Reading a nanobody interface one variant at a time: DUF4251 domain-containing protein

The target is a DUF4251 domain-containing protein from Christiangramia aestuarii: MYRSRFQNFIFKYIFFLSGLLLLNSCGGSKNNMEQEDFNELSQLVESGKFEIENTWAIPLGGGNINLIGNPNSIEIMGDSVEVYLPYFGVRQSGGSYDGEAGIKLKDKIRNLKVDEDPTKGKIDFKFETSQNTENLNFIISLYSNNKARTQVISSQRTSISYDGIISKLEKN
The binder is a nanobody, with residues numbered in sequence along the chain, and its starting design is: QVQLVETGGGLVQPGGSLRLSCTASGFTFEFYIMTWYRQAPGKQRELVAVIGPFFGRTNYTDSVRGRFTISRDNTKNMVYLQMNSLKPEDTAVYYCNVQEPSSWGQGTQVTVSS

Predicted structure:
């Protein structure tokens, strides 16, 4: 059992629990609850260990597709990303008959840009990655209510967006 | 390989100041929370200060709050600990740490003594 991992885990939970106790205040202001929700989102993003599971795929040509009941994810673990997303749209180049139709990759994140806007309760999380010869730009907008909007811009396929939920990644 | 190297420790009188530095390599430094810990003789290693990678957020253990300042320079892969108003109870080996990938430096000795 890793002592330093266990101590860091306890530290994170103690800090998180302190924030939750403030939410139990009777007659608390609306601004205090919104601030605590954004602080929790910010801590989750800064932990570098989170996932997004999407409930809608939103292809460029329209025709939103419900993804409930279908496994999909974007998993961030430090400088690493693992993506399993269904794709709907037009492939303009590349690909093969026995290749993956969706977006399925495990790669290093490149060119990470992270910006917060506390007044809008929003964090932008942007990075580049690749799948074989296909370059992918991920533009993820995260909100205090844990909603996530992800736009994927591809070098080979038309752009697609996804609506989903960010949560803590429980993998080791 | 992940490497963390602490420097800047030494002997200082009570009320004095020291600045510790930690040089990081072998990982994508700007993505990760960085932490200072300390261990006094015969005691468990304890958290001193933590700094996030993106938004400049910091936190401190109560015994150093207002006296110590953690900072980082993502362009130089460095973490700093400015220690002011030093007390004999601050005497310890100070360690720089990254949680994932988990790594520790060798530590630097700070001795506060009259």
């Amino acid at each position: 059992m890793y002592r330093s991992r266990f101590q860091n885990f306890i530290f994170k939970y103690i800090f998180f629990l302190s924030g939750l106790l403030l939410l139990n205040s009777c007659g608390g202001s609306k601004n205090n609850m919104e601030q605590e929700d954004f602080n929790e989102l910010s801590q989750l993003v800064e932990s570098g260990k989170f996932e997004i599971e999407n409930t809608w795929a939103i292809p460029l040509g329209g025709g939103n597709i419900n993804l409930i009941g279908n496994p999909n994810s974007i998993e961030i673990m430090g400088d690493s990303v693992e993506v399993y997303l269904p794709y709907f749209g037009v492939r303009q180049s590349g690909g093969s008959y026995d290749g993956e139709a969706g977006i399925k990759l495990k790669d290093k994140i490149r060119n990470l840009k992270v910006d917060e806007d506390p007044t809008k309760g929003k964090i932008d999380f942007k990075f580049e990655t690749s799948q074989n010869t296909e370059n992918l730009n991920f533009i993820i907008s995260l909100y205090s209510n844990n909603k996530a909007r992800t736009q994927v811009i591809s070098s080979q396929r038309t752009s697609i967006s996804y609506d989903g939920i960010i949560s803590k990644l429980e993998k080791n | 390989q992940v490497q963390l190297v602490e420097t800047g420790g030494g002997l200082v009188q009570p009320g004095g100041s020291l600045r510790l530095s930690c040089t990081a390599s072998g990982f994508t430094f700007e993505f990760y929370i960085m932490t200072w810990y300390r261990q006094a003789p015969g005691k468990q290693r304890e958290l001193v200060a933590v700094i996030g990678p993106f938004f400049g957020r910091t936190n401190y253990t109560d015994s150093v709050r207002g006296r110590f300042t953690i900072s980082r320079d993502n362009t130089k892969n460095m973490v700093y600990l400015q220690m002011n108003s030093l007390k004999p109870e601050d005497t310890a080996v100070y360690y720089c740490n990254v949680q994932e990938p988990s790594s520790w430096g060798q530590g630097t000795q700070v001795t506060v003594s009259s």
Every structure and outcome below is computed rather than measured, so experiments could tell a different story.

What happens if, in the starting design, Tyr32 in CDR1 changes to Arg, and Gly52 and Arg57 in CDR2 change to Ser and Met?

Prediction: the variant is computed to be strongly unfavorable, and the starting design remains the running best. There, Tyr32 touches the target's Gly78 and hydrogen-bonds to Asp79, while Arg57 hydrogen-bonds to Ser42 and forms a salt bridge with Glu116. Gly52 only grazes Glu46. The model finds no reliable placement for the variant, so its new contacts cannot be read. One likely factor is that Met57 has no charge to pair with Glu116, but the three mutations are not separated.

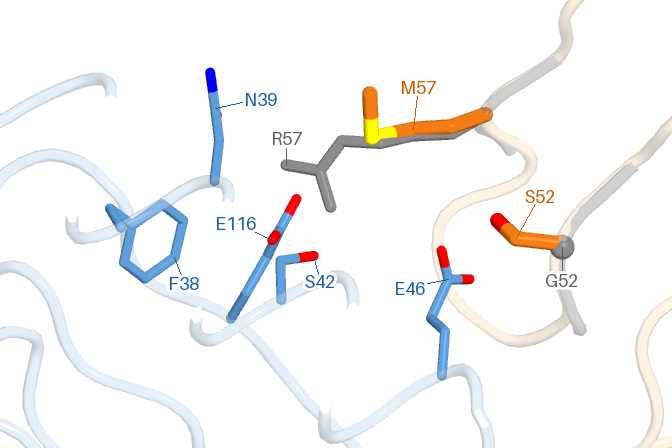
Close-up of Arg57 to Met and Gly52 to Ser, with the old side chain in gray, the new one in orange and target residues including Ser42, Glu46 and Glu116 in blue. Only one of the repeated predictions is pictured each time, with dashes for its possible hydrogen bonds; the text goes by what most predictions agree on, which may be fewer bonds.

What if Ile33 in CDR1 becomes Pro, while in CDR3 Gln99 becomes Tyr and Pro101 becomes Thr?

Prediction: this variant is predicted to be beneficial, and all three mutations carry forward into the running best. Ile33 brushed the target's Glu46 and Ser47; Pro33 rests against Ser47. Gln99 had no lasting contact, whereas Tyr99 lies against Lys49 and Met77. Position 101 touches nothing before or after. The binder also shifts, bringing Phe54 to Phe125 and Phe55 to Val45. The broad aromatic side chain of Tyr99 probably helps by covering new surface, though the gain belongs to the set.

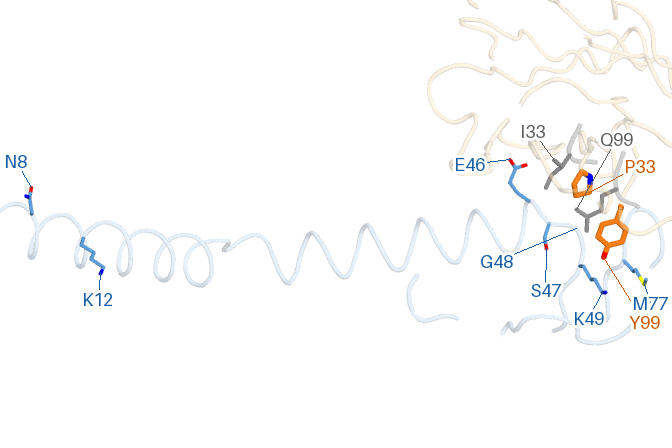
Close-up of Gln99 to Tyr and Ile33 to Pro, with target residues including Ser47, Lys49 and Met77.

What if Phe55, in CDR2, changes to His and nothing else does?

Prediction: the mutation is computed to be strongly unfavorable, and the running best stands. Phe55 sits among the target's Ser42, Val45, Glu46, Val114, Asp115, Glu116 and Ile123, and its backbone hydrogen-bonds to Glu46. With His55 the model no longer settles on a trustworthy pose. Histidine is smaller and more polar, so it probably fills the greasy part of this pocket, Val45, Val114 and Ile123, less well. As the only mutation here, it accounts for the whole predicted loss.

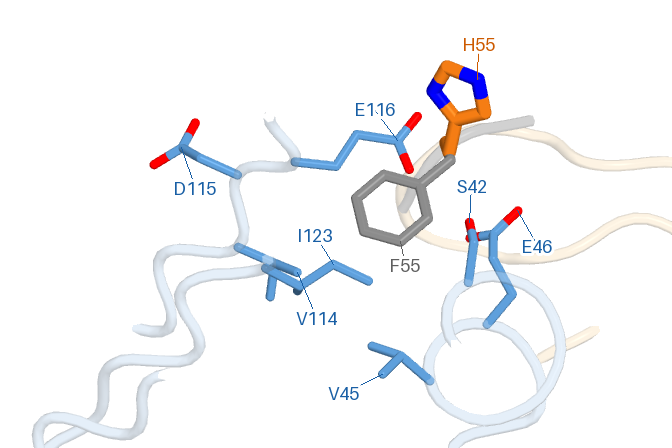
Close-up of Phe55 to His, with target residues including Val45, Glu46, Val114 and Ile123.

What if two CDR1 neighbors change, Phe31 to Tyr and Tyr32 to His, together with Arg57 to Leu in CDR2?

Prediction: the variant is predicted to be deleterious, by a clear margin, and the running best is kept. Tyr31 holds on to the target's Asp79, Ile109 and Leu112 and adds a hydrogen bond to the backbone of Leu112, but gives up Gly78. His32 still meets Gly78, yet loses both of Tyr32's hydrogen bonds to Asp79. Leu57 keeps contact with Ser42 and Glu46 but not the salt bridge with Glu116. Losing these polar links plausibly outweighs the one gained; which mutation costs most is unknown.

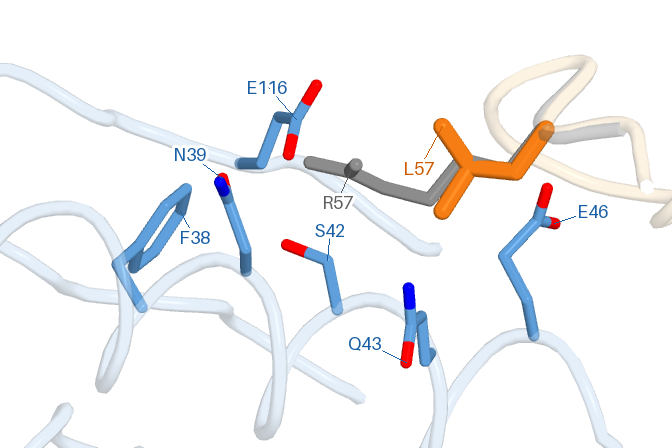
Close-up of Arg57 to Leu, with target residues including Ser42, Gln43, Glu46 and Glu116.

What if Gly52 in CDR2 becomes Thr, and in CDR3 Tyr99 becomes Glu and Thr101 becomes Ser?

Prediction: this combination is computed to be strongly unfavorable, so none of it is adopted. In the running best, Tyr99 lies on the target's Lys49 and Met77, Gly52 makes only a faint contact with Glu46, and Thr101 touches nothing. The variant's pose is too uncertain to interpret. Glutamate could in principle attract Lys49, but it lacks the aromatic ring that covers Met77, which may be part of the loss. Thr52 could also contribute.

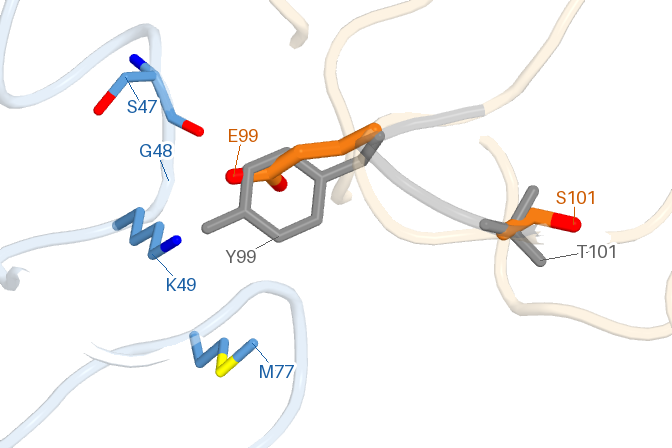
Close-up of Tyr99 to Glu and Thr101 to Ser, with target residues including Lys49 and Met77.

What if Phe54 in CDR2 changes to Tyr and Ser102 in CDR3 to Asp?

Prediction: the pair is predicted to be beneficial, and both mutations join the running best. Tyr54 keeps every contact Phe54 had, with the target's Val45, Glu46, Leu112, Val114 and Phe125, along with the backbone hydrogen bond to Glu46. Residue 102 reaches no target residue in either form. Tyr99 even loses its contact with Lys49, though not with Met77. The contacts therefore do not explain the improvement, and neither mutation can claim it. They do show that tyrosine, similar in size and also aromatic, fits where phenylalanine did.

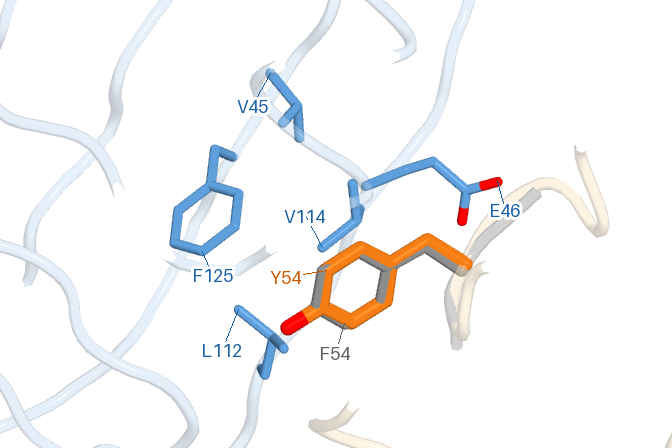
Close-up of Phe54 to Tyr, with target residues Val45, Glu46, Leu112, Val114 and Phe125.

What if Phe31, in CDR1, changes to Ile on its own?

Prediction: the mutation is computed to be strongly unfavorable, and the running best keeps Phe31. Phenylalanine touches four target loop residues: Gly78, Asp79, Ile109 and Leu112. Isoleucine reaches only the first two. The binder also shifts, costing Phe55 its contact with Val45 and Arg57 its backbone hydrogen bond to Glu46. The likely reason is size, since isoleucine is greasy too but has no broad aromatic ring to span the patch.

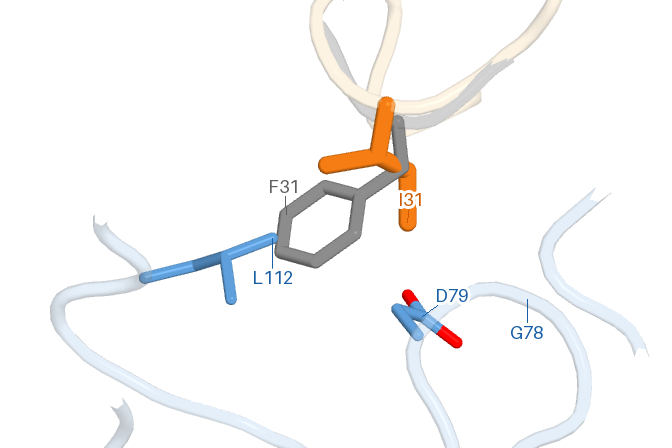
Close-up of Phe31 to Ile, with target residues Gly78, Asp79 and Leu112.

What if Thr28 in CDR1 becomes Asn, Gly52 in CDR2 becomes Ser, and Glu100 in CDR3 becomes Gly?

Prediction: the variant is predicted to be deleterious, clearly though not drastically, and is set aside. Asn28 preserves Thr28's hydrogen bond to the target's Asp79. Ser52 gains a hydrogen bond to Glu46, and Arg57 gains a salt bridge with the same residue. Against that, Gly100 cannot form the salt bridge that Glu100 makes with Lys49, and Phe55 loses Val45 and Ile123. The missing charge pair is a plausible cause, but three mutations came together.

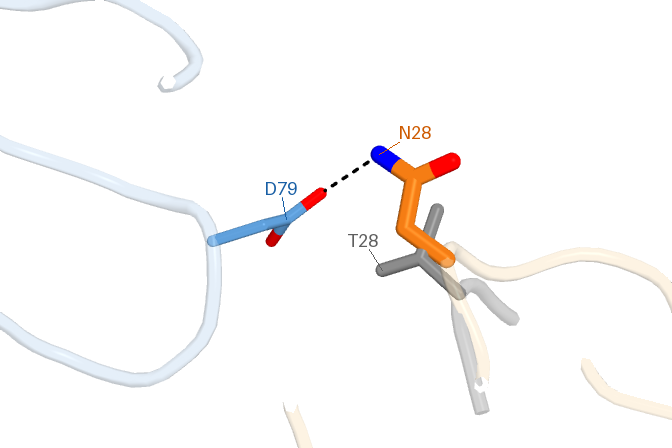
Close-up of Thr28 to Asn, with target residue Asp79.

What if two CDR2 residues change, Gly52 to Met and Arg57 to Ile?

Prediction: the variant is computed to be strongly unfavorable, and the running best is unchanged. By this stage Arg57 hydrogen-bonds to the target's Asn39 and Ser42, forms a salt bridge with Glu116, and makes a backbone hydrogen bond to Glu46. Gly52 barely meets Glu46. No dependable pose emerges for the variant. Isoleucine offers neither charge nor hydrogen-bonding groups in its side chain, which probably hurts beside acidic residues, but the bulk of Met52 may matter as well.

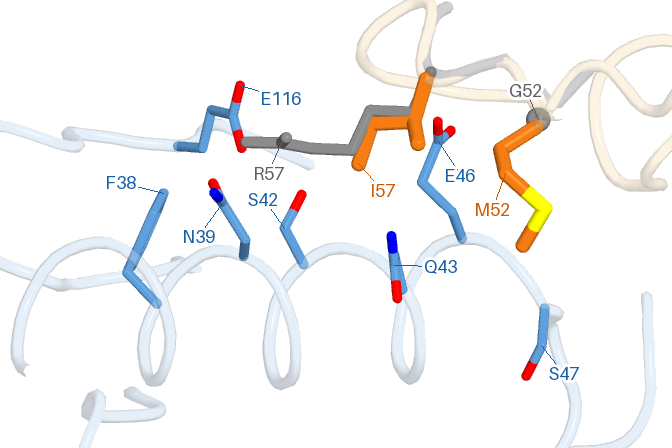
Close-up of Arg57 to Ile and Gly52 to Met, with target residues including Asn39, Ser42, Glu46 and Glu116.

What if Phe31 and Tyr32 in CDR1 become Trp and Asn, and Gly56 in CDR2 becomes Thr?

Prediction: this set is computed to be strongly unfavorable, and nothing from it is kept. Phe31 covers the target's Gly78, Asp79, Ile109 and Leu112; Tyr32 touches Gly78 and hydrogen-bonds to Asp79; Gly56 gives a backbone hydrogen bond to Glu46. The variant has no pose firm enough to show which of these survive. Tryptophan is aromatic like phenylalanine but larger, so crowding is one possibility. The result cannot be pinned on any single mutation.

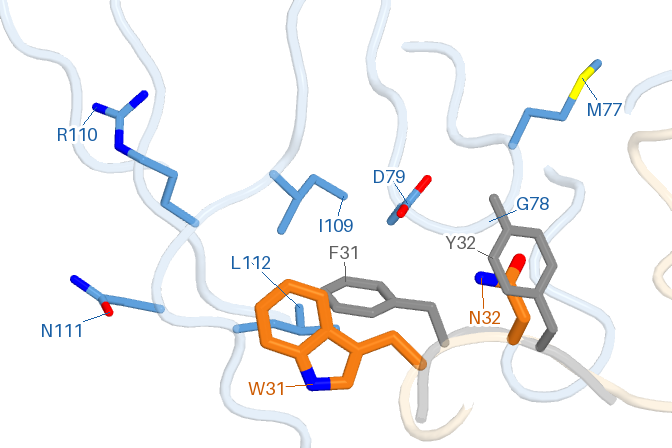
Close-up of Phe31 to Trp and Tyr32 to Asn, with target residues including Gly78, Asp79, Ile109 and Leu112.

What if Phe31 in CDR1 becomes Leu and Pro53 in CDR2 becomes Ile?

Prediction: the pair is computed to be strongly unfavorable, and the running best holds. Leu31 touches only the target's Asp79, losing Gly78, Ile109 and Leu112. Ile53 does well on paper: it keeps Pro53's contact with Glu46 and adds backbone hydrogen bonds to it. Phe55, however, loses Val45. The smaller, non-aromatic side chain at 31 seems the likelier weakness, although Ile53 was not tested alone.

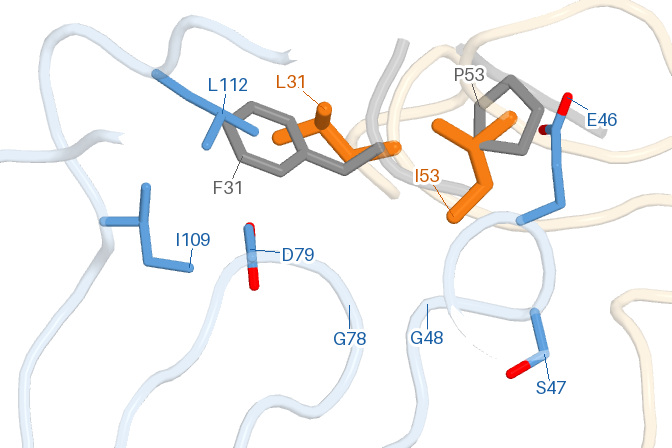
Close-up of Phe31 to Leu and Pro53 to Ile, with target residues including Glu46, Asp79, Ile109 and Leu112.

What if Pro33 in CDR1 becomes Met while Gly52 in CDR2 becomes Ser?

Prediction: the variant is computed to be strongly unfavorable, so Pro33 and Gly52 stay. Met33 loses Pro33's contact with the target's Ser47. Ser52 hydrogen-bonds to Glu46, and Arg57 gains a salt bridge there, but Arg57 gives up its packing on Ser42 and its backbone hydrogen bond to Glu46, and Phe55 loses Val45. The contacts show gains as well as losses, and do not fully explain so large a drop.

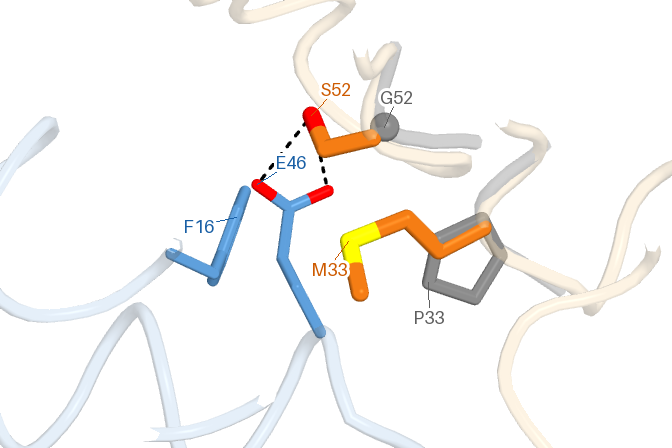
Close-up of Gly52 to Ser and Pro33 to Met, with target residues Phe16 and Glu46.

What if Phe31 in CDR1 becomes Ile and Phe55 in CDR2 becomes Gly?

Prediction: the pair is computed to be strongly unfavorable, and the running best remains. Phe31 covers the target's loop residues around Asp79 and Leu112, while Phe55 fills the pocket lined by Val45, Val114 and Ile123. The model cannot place the variant with confidence. Glycine has no side chain to occupy that pocket, a probable reason for the loss, while Ile31 was already predicted to be harmful alone.

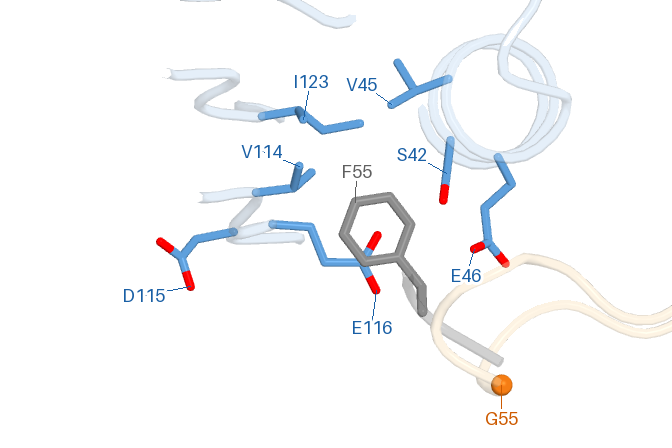
Close-up of Phe55 to Gly, with target residues including Val45, Glu46, Val114 and Ile123.

What if Tyr32 in CDR1 becomes Val and Glu100 in CDR3 becomes Asp?

Prediction: the variant is computed to be strongly unfavorable and is not carried forward. Val32 still touches the target's Gly78 but loses both hydrogen bonds to Asp79, as a side chain with no polar group must. Asp100 retains the salt bridge with Lys49. Nearby, Phe31 loses Gly78 and Phe55 loses Asp115. The lost hydrogen bonds are the likeliest cause, though Asp100 cannot be cleared entirely.

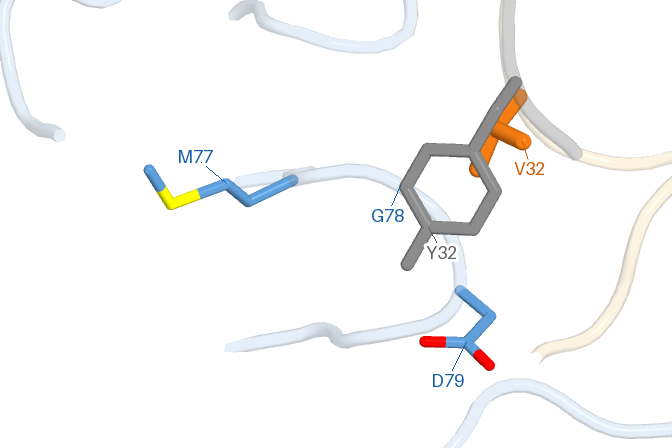
Close-up of Tyr32 to Val, with target residues Met77, Gly78 and Asp79.

What if Glu30, in CDR1, changes to Gly by itself?

Prediction: the mutation is predicted to be beneficial, and Gly30 enters the running best. Neither Glu30 nor Gly30 has a steady contact with the target, so the contacts do not explain the gain, although the binder shifts a little. One possible reason is charge: removing a negative side chain near the acidic Asp79 could ease repulsion.

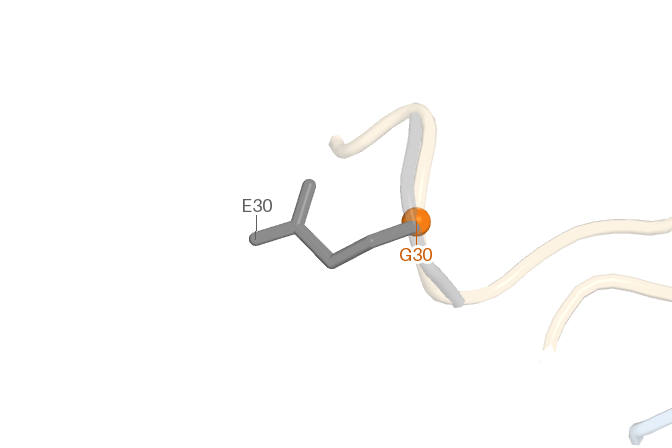
Close-up of Glu30 to Gly, where no target residue is close enough to be drawn.

The overall best is this last variant, which carries Gly30, Pro33, Tyr54, Tyr99, Thr101 and Asp102. It is predicted to be far better than the starting design, with a confidently modelled interface.

The final design is: QVQLVETGGGLVQPGGSLRLSCTASGFTFGFYPMTWYRQAPGKQRELVAVIGPYFGRTNYTDSVRGRFTISRDNTKNMVYLQMNSLKPEDTAVYYCNVYETDSWGQGTQVTVSS

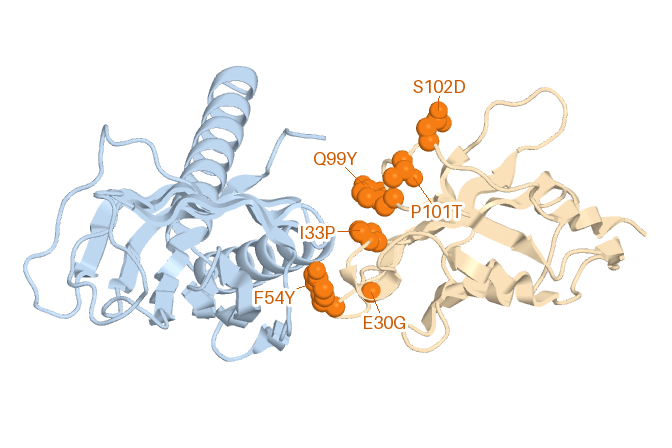
The whole final complex, with the target in pale blue, the binder in pale orange, and the side chains that differ from the start as orange spheres.

What does this target want from a binder? The predictions favor a large aromatic at two positions above all. Phe31 covers Gly78, Asp79, Ile109 and Leu112, and isoleucine alone is predicted to be costly; tyrosine, leucine and tryptophan also appear only in losing sets. Phe55 fills the pocket around Val45, Val114 and Ile123, where histidine alone is predicted to fail. At 54, phenylalanine and tyrosine both fit.

Polar partners matter too, with less certainty because the mutations came in groups. The predictions favor Tyr32, whose hydrogen bonding to Asp79 is lost with histidine or valine, and Arg57, whose positive charge suits Glu116; methionine, leucine and isoleucine there all belong to losing variants. A negative residue at 100 can pair with Lys49.

Gly52 is best left alone on this evidence: serine, threonine and methionine never appear in a winning set, even when serine adds a hydrogen bond. Pro33 and Tyr99 look favorable, but only as part of their group. Finally, Gly30 is a reminder that a residue without contacts can still change the predicted outcome.